Target, a C2 domain-containing protein from Mucor: MRSFLSKKNVEYKLSINILKATNLETADKNGLSDPYAILYIDGKERARTEVKKETLNPKWSEQIIFPLDMKKQMRLIEIWVWDKDGFRDKCRDVFKKKTFSDDFLGKIEIPVEKLFKTFNLSKKGVDFEQFIELSKPLLKNHEDDNVKGEIVLEVGIVAMDGDNEA

Starting design, an 88-residue minibinder: MELKIHFKPEPKRKGKVEIKKVKIKTEDGEELDAELEIENGKVIGIVIKGSKKQLKKIKRIEIEYKDEITEFNFENVDIDDFIHPAEQ

A model of the two together, with the target as the first chain:
Amino acid sequence: MRSFLSKKNVEYKLSINILKATNLETADKNGLSDPYAILYIDGKERARTEVKKETLNPKWSEQIIFPLDMKKQMRLIEIWVWDKDGFRDKCRDVFKKKTFSDDFLGKIEIPVEKLFKTFNLSKKGVDFEQFIELSKPLLKNHEDDNVKGEIVLEVGIVAMDGDNEA
Amino acid sequence: MELKIHFKPEPKRKGKVEIKKVKIKTEDGEELDAELEIENGKVIGIVIKGSKKQLKKIKRIEIEYKDEITEFNFENVDIDDFIHPAEQ
């Protein structure tokens, strides 16, 4: 049992910047993709990047900040990367329910526990957030997926002061 | 190869990053140097450069500020996620 919860009721925030991906696989046989990424925390969608057109090396810089309650939960960060299908209006495609038909380009998973092991979360008094860059290879979801490339993030975890403005 | 740490002030916080020392503890005591990234006279980050084998030996990075010490601890995590090729 890790003891990063040794402090009473300390609350944390997680800051994630989805910076970019590199060397993505193409979903189209003729070259380029229109990639975007979806961030999930504990299975719930928290953010999406914008779509970057016609690139295998998108740069998004999408930041999300999420408060953590470490007393009850293990947290999992997932990022799924998709190639945008030209037909996006799933509401208009009711006659033939094409499921969300964007092509999968890869995913990563990061247990929040791993990040807590890395950061010293008991330090206070620093007037700024520290962010460490990480890069992970994109992974398949199914055995027959065709996935390559990496995704680059910037991650920070800081203790919250319990700021309560009334 | 490199490992990068960036500094971004929170909107409610005031302060200037003043780093007194960066200590890098490795498995075998090999010395590694940290370079400060400076933009417009302000420290915006730390870069640690080396071969992949050198950087994989890092156990802890201690950052000593004027009044505080912070750290990144890699003793129980796979540091490979934090090591990148240098940009061209």
């Amino acid at each position: 049992m890790r003891s990063f919860l040794s402090k009473k009721n300390v609350e944390y925030k997680l800051s994630i910047n989805i910076l970019k991906a590199t060397n993505l696989e193409t979903a189209d046989k003729n070259g380029l993709s229109d990639p975007y990424a979806i961030l999930y925390i504990d299975g719930k969608e928290r953010a999406r990047t914008e779509v970057k057109k016609e690139t295998l090396n998108p740069k998004w810089s999408e930041q999300i900040i999420f408060p953590l309650d470490m007393k009850k939960q293990m947290r999992l960060i997932e990022i799924w990367v998709w190639d945008k299908d030209g037909f996006r209006d799933k509401c208009r495609d009711v006659f033939k329910k094409k499921t969300f038909s964007d092509d999968f380009l890869g995913k990563i998973e990061i247990p929040v526990e791993k990040l807590f092991k890395t950061f010293n979360l008991s330090k206070k008094g620093v007037d700024f957030e520290q962010f460490i860059e990480l890069s992970k290879p994109l992974l398949k979801n199914h055995e027959d997926d065709n996935v390559k490339g990496e995704i680059v993030l910037e991650v920070g975890i800081v203790a919250m002061d319990g700021d309560n403005e009334a | 190869m490199e490992l990068k740490i960036h500094f971004k002030p929170e909107p409610k916080r005031k302060g200037k990053v003043e780093i007194k020392k960066v200590k890098i503890k490795t498995e075998d005591g090999e010395e590694l140097d940290a370079e400060l990234e400076i933009e417009n006279g302000k420290v915006i980050g730390i870069v640690i450069k080396g071969s992949k084998k050198q950087l994989k030996k890092i156990k802890r990075i201690e950052i000593e500020y004027k009044d505080e010490i912070t750290e990144f601890n890699f003793e129980n995590v796979d540091i490979d996620d934090f090591i990148h090729p240098a940009e061209q």

The site centres on the target's strand from Phe128 to Lys136. The binder's first strand pairs with it through backbone hydrogen bonds, while binder Phe72, Phe74 and Phe82 gather around the target's Ile132. Charged target residues border the site, including Asp127, Glu129, Glu133, Glu154, Lys114 and Lys136.

All structures and binding effects described here are computed, and none has been measured. Each mutant alters the binder and is compared with the current lead, initially the starting design.

## Mutant 1: positions 14 and 70

Arginine in place of Lys14, with aspartate in place of Thr70, is predicted to diminish binding sharply. Loop position 14 has no steady contact either way. On the sixth strand, Asp70 keeps threonine's hydrogen bond to the target's Gln130 but no longer packs against it, perhaps for want of the methyl group. Binder Lys8 also loses its salt bridge to the target's Glu154. The starting design stays.

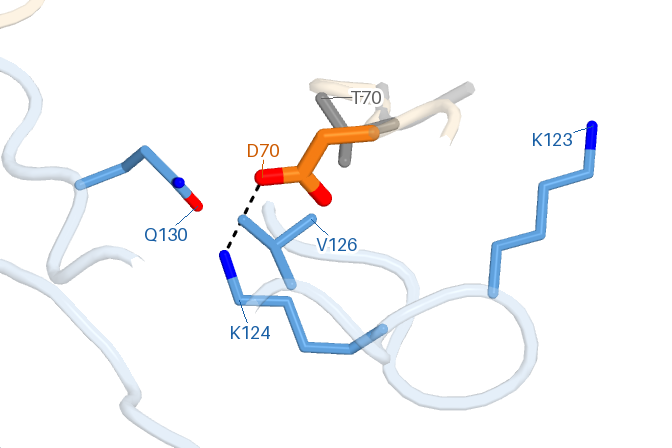
Aspartate in place of Thr70 near the target's Val126 and Gln130, with the old side chain gray, the new one orange and target residues blue. Here and below, any dashes link polar atoms that lie close in one sampled model; the text counts only contacts that most of the models share.

## Mutant 2: positions 72 and 76

With methionine in place of Phe72 and glycine in place of Asn76, predicted binding diminishes. Phe72, on the sixth strand, rests against the target's Thr118, Phe119, Gln130 and Ile132. Methionine lets go of Thr118, suggesting that a flexible chain fills this space less well than a broad ring. Loop position 76 only grazes the target's Lys117 in either form. Neither mutation is kept.

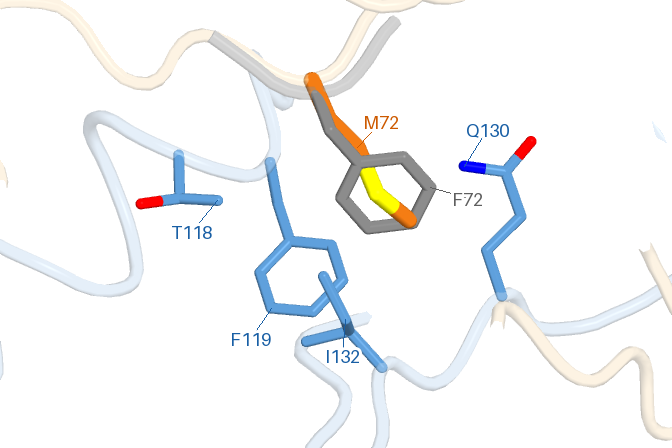
Methionine in place of Phe72, with the target's Thr118, Phe119, Gln130 and Ile132.

## Mutant 3: positions 71 and 81

Arginine in place of Glu71 and serine in place of Asp81 are predicted to diminish binding greatly. No reliable bound arrangement emerges, so only the old contacts offer clues. Glu71 lies against the target's Asn120, and Asp81, in a loop, forms salt bridges with the target's Lys114 and Lys136. Removing negative charge beside those lysines is a plausible cost. The current lead is unchanged.

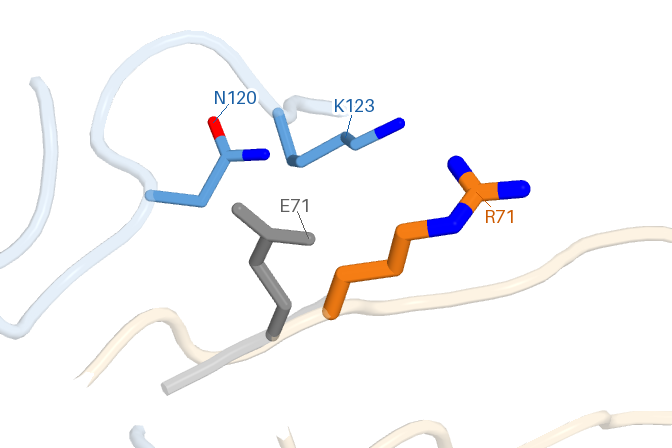
Arginine in place of Glu71, overlaid on the earlier pose near the target's Asn120 and Lys123.

## Mutant 4: positions 4 and 84

Leucine in place of Lys4, together with glutamine in place of His84, is predicted to boost binding. Like lysine, Leu4 pairs its backbone with the target's Glu133 and packs against it. His84 hydrogen-bonds to that residue's backbone and lies along target residues 133 to 135, whereas Gln84 hydrogen-bonds to Glu133 and packs only against Ser135. An amide suits an acidic partner, but the contacts do not clearly explain the gain. Both mutations enter the current lead.

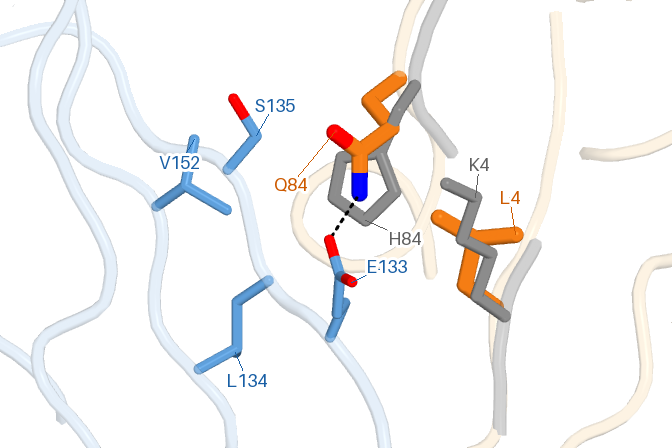
Leucine in place of Lys4 and glutamine in place of His84, around the target's Glu133, Leu134 and Ser135.

## Mutant 5: positions 4 and 10

Isoleucine in place of Leu4 and phenylalanine in place of Glu10 give a predicted boost in binding. Ile4 repeats leucine's contacts, and its branched shape generally suits strands. In the loop after the first strand, Glu10 sits near the target's similarly charged Glu129. Phe10 removes that likely repulsion, keeps the backbone hydrogen bond to the target's Asp127, and packs against Asp127, Phe128, Glu129 and Asn164. This is an appealing explanation, though the two mutations' effects cannot be separated. Both are carried forward.

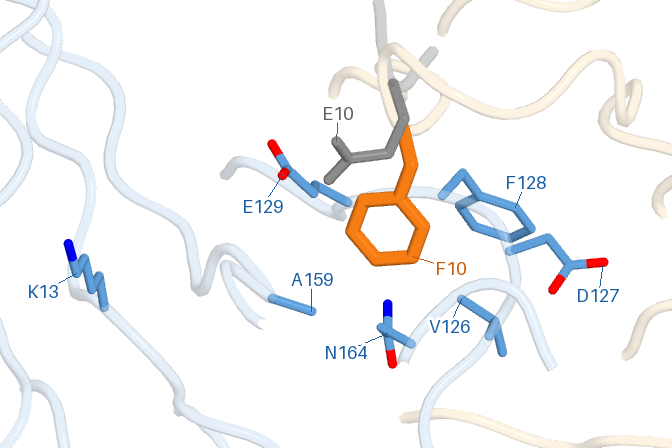
Phenylalanine in place of Glu10, with the target's Asp127, Phe128, Glu129 and Asn164.

## Mutant 6: positions 13 and 78

Lysine in place of Arg13, paired with leucine in place of Asp78, markedly diminishes predicted binding. Both positions lie in loops. Arg13 packs against the target's Asp127 and forms a salt bridge with it, while lysine merely brushes the target's Asn164 and Glu165, so positive charge alone seems insufficient. Leu78 loses a backbone hydrogen bond to the target's Lys114. The current lead stands.

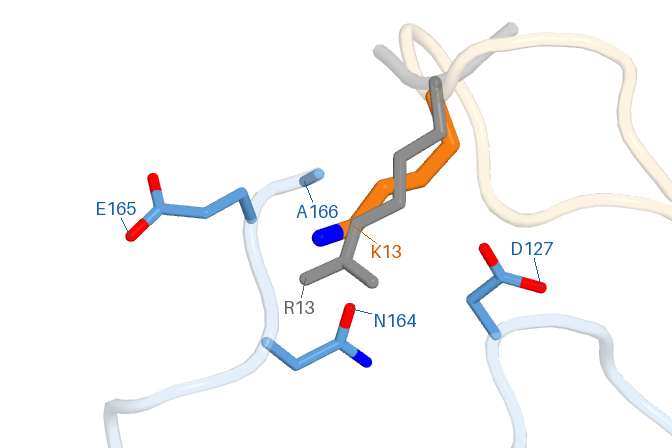
Lysine in place of Arg13, near the target's Asp127, Asn164 and Glu165.

## Mutant 7: positions 81 and 82

Threonine in place of Asp81 and isoleucine in place of Phe82 bring a steep drop in predicted binding. The complex cannot be modelled with confidence. Threonine lacks the charge for aspartate's salt bridges, and isoleucine may be too small to cover the target's Lys114, Ile132 and Leu134 as the ring does. The pair is discarded.

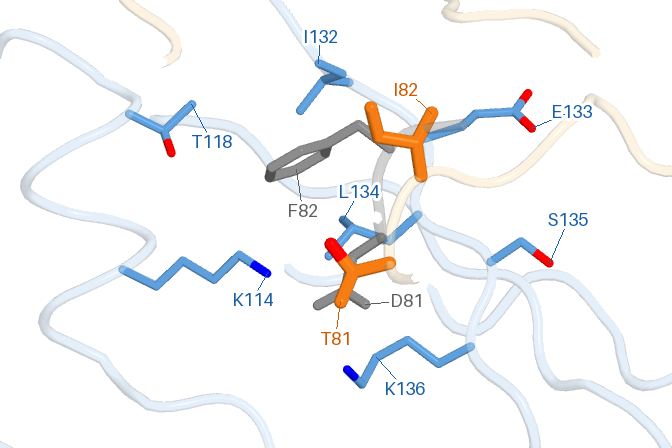
Threonine in place of Asp81 and isoleucine in place of Phe82, overlaid on the earlier pose by the target's Lys114, Ile132, Leu134 and Lys136.

## Mutant 8: positions 4 and 82

Valine in place of Ile4, with proline in place of Phe82, is predicted to diminish binding severely. The binder's placement is again uncertain. Valine only shortens the side chain beside the target's Glu133, but proline removes the aromatic ring and constrains the loop. Position 82 is therefore the likelier cause, and the current lead keeps both its residues.

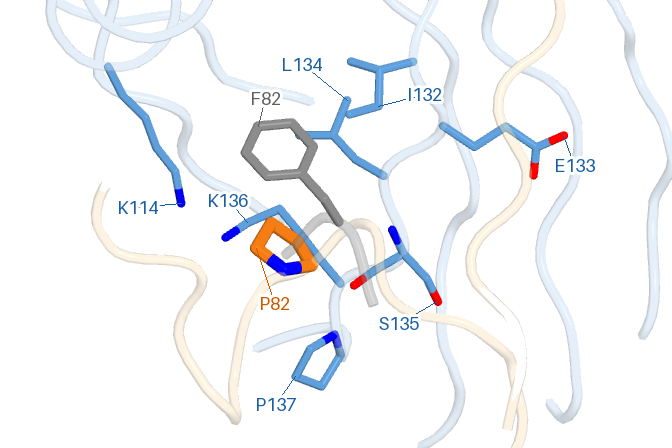
Proline in place of Phe82, overlaid on the earlier pose near the target's Lys114, Ile132 and Leu134.

## Mutant 9: positions 12 and 17

Given arginine in place of Lys12 and glutamine in place of Val17, binding is predicted to diminish. Lys12 hardly reaches the target. Arg12 gains a salt bridge to the target's Asp127, but binder Arg13 loses its own, so the interaction simply changes hands. Polar Gln17 also gives up valine's packing against the target's Phe128, probably a real cost. Neither mutation is adopted.

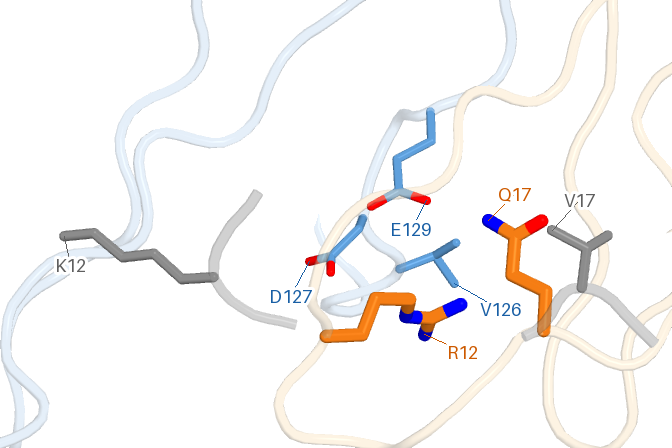
Arginine in place of Lys12 and glutamine in place of Val17, with the old binder overlaid on the new pose, near the target's Val126, Asp127 and Glu129.

## Mutant 10: positions 8 and 68

Asparagine in place of Lys8 and histidine in place of Glu68 diminish predicted binding. On the first strand, Asn8 preserves backbone pairing with the target's Glu129 and packing against Phe131, but it cannot form the salt bridge to Glu154. His68, on the sixth strand, trades contact with the target's Lys124 for Val126. Binder Phe10 also loses its backbone hydrogen bond, so several losses may contribute. The current lead remains.

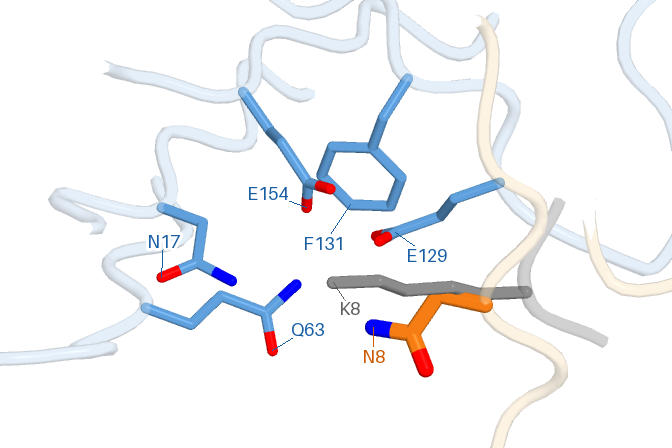
Asparagine in place of Lys8, with the target's Glu129, Phe131 and Glu154.

## Mutant 11: positions 70 and 71

Serine in place of Thr70, alongside asparagine in place of Glu71, is predicted to diminish binding strongly. The binder shifts. Ser70 leaves the target's Val126 and Gln130 and just skims its Ser61, while Asn71 leaves Asn120 to pair with the backbone of Gln63. As in the first mutant, threonine's packing may be what is missed. The mutant is set aside.

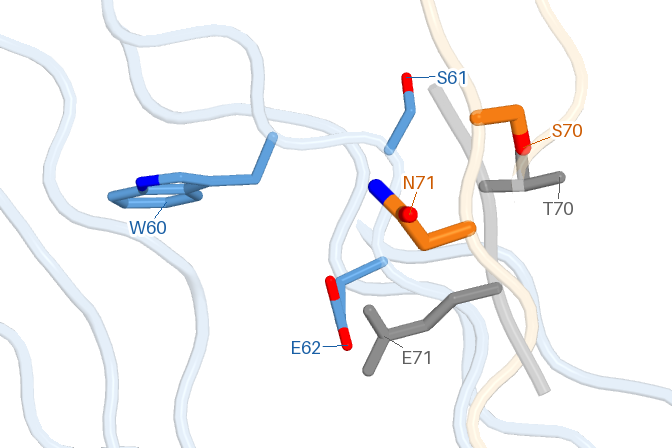
Serine in place of Thr70 and asparagine in place of Glu71, with the old binder overlaid on the new pose, near the target's Trp60, Ser61 and Glu62.

## Mutant 12: positions 4 and 8

With histidine in place of Ile4 and isoleucine in place of Lys8, predicted binding falls a long way. His4 maintains the contacts with the target's Glu133. Ile8, like asparagine before it, retains strand pairing and packing but forfeits the salt bridge to the target's Glu154. That shared loss points to lysine's charge, although it does not explain the larger drop here. The current lead holds.

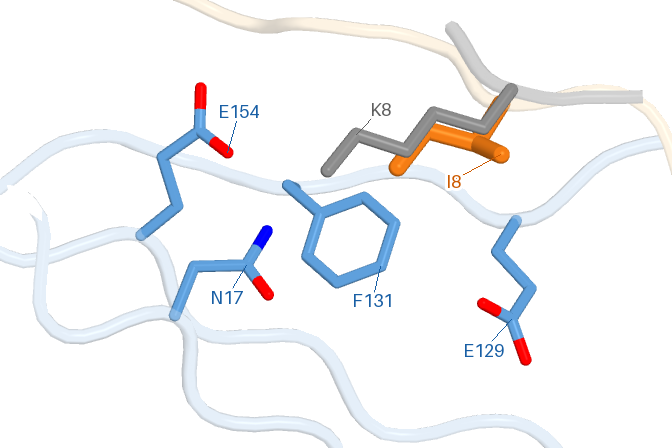
Isoleucine in place of Lys8, with the target's Glu129, Phe131 and Glu154.

## Mutant 13: positions 13 and 81

Histidine in place of Arg13 and glutamine in place of Asp81 are predicted to diminish binding substantially. His13 still touches the target's Asp127, with a hydrogen bond replacing the salt bridge. Gln81 keeps the backbone hydrogen bond to the target's Ser135 but loses the salt bridges to Lys114 and Lys136. Polar groups appear to be poor substitutes for charges here, and neither is retained.

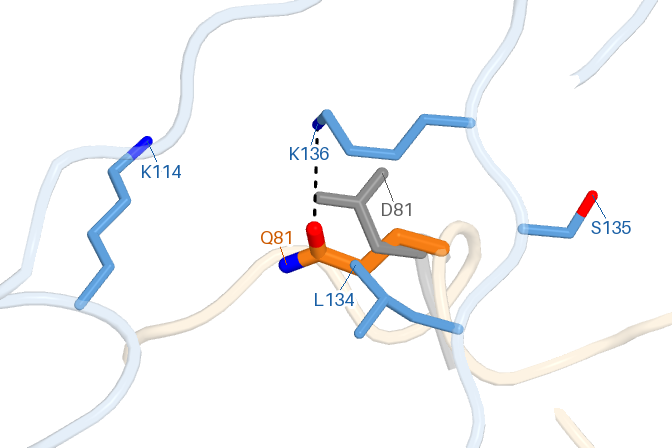
Glutamine in place of Asp81, with the target's Lys114, Ser135 and Lys136.

## Mutant 14: positions 12 and 81

Asparagine in place of Lys12, with isoleucine in place of Asp81, heavily diminishes predicted binding. No dependable pose is found. Since Lys12 only grazes the target's Gly162 and Glu165, suspicion falls on position 81, where a hydrocarbon side chain offers nothing to the target's lysine charges. The current lead is kept.

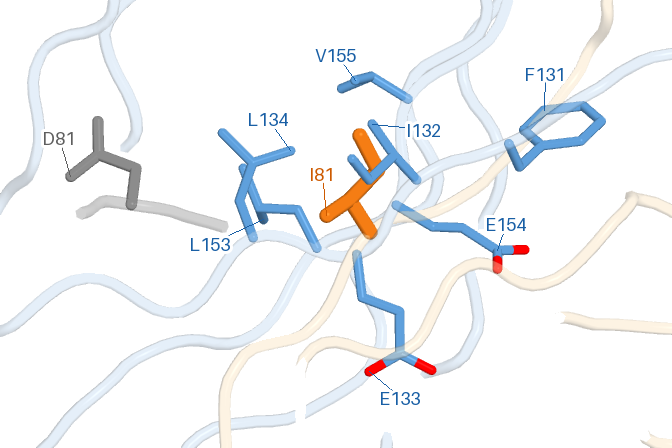
Isoleucine in place of Asp81, overlaid on the earlier pose, with target residues including Ile132, Glu133 and Leu134.

## Mutant 15: positions 13 and 81

Valine in place of Arg13 and lysine in place of Asp81 are predicted to diminish binding sharply. The model settles on no trustworthy complex. Valine cannot form a salt bridge with the target's Asp127, and Lys81 would probably repel the target's Lys114 and Lys136. Neither mutation goes forward.

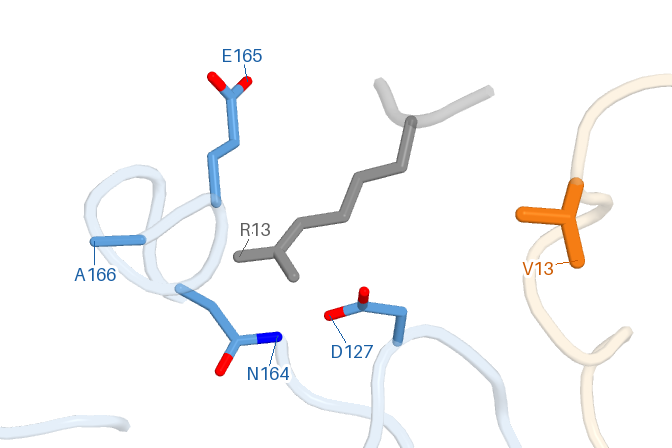
Valine in place of Arg13, overlaid on the earlier pose near the target's Asp127, Asn164 and Glu165.

## What this target wants

The best design is Mutant 5, which differs from the start by Ile4, Phe10 and Gln84 and has a confidently modelled interface: MELIIHFKPFPKRKGKVEIKKVKIKTEDGEELDAELEIENGKVIGIVIKGSKKQLKKIKRIEIEYKDEITEFNFENVDIDDFIQPAEQ

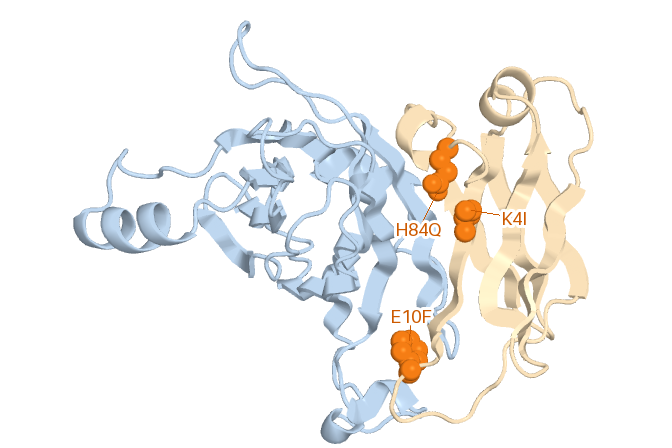
The final complex, with the target pale blue, the binder pale orange and the side chains that differ from the start as orange spheres.

The predictions favor keeping the backbone pairing between binder positions 4, 6, 8 and 10 and the target's Glu133, Phe131, Glu129 and Asp127. Around it, they favor aromatic rings at binder positions 10, 72 and 82, a nonpolar Val17 against the target's Phe128, and Thr70 both packing against and hydrogen-bonding to the target's Gln130. Isoleucine at 4 and glutamine at 84 suit the region around the target's Glu133, though less clearly why.

The predictions also favor matched charges: binder Lys8 for the target's Glu154, Arg13 for its Asp127, and Asp81 for its Lys114 and Lys136. Every mutation came with a partner, so these preferences are inferences, best supported at position 81, where each replacement accompanied a large predicted loss. The changes to avoid are neutralizing or reversing those charges, giving up the aromatic rings, and placing an acidic side chain beside the target's Glu129.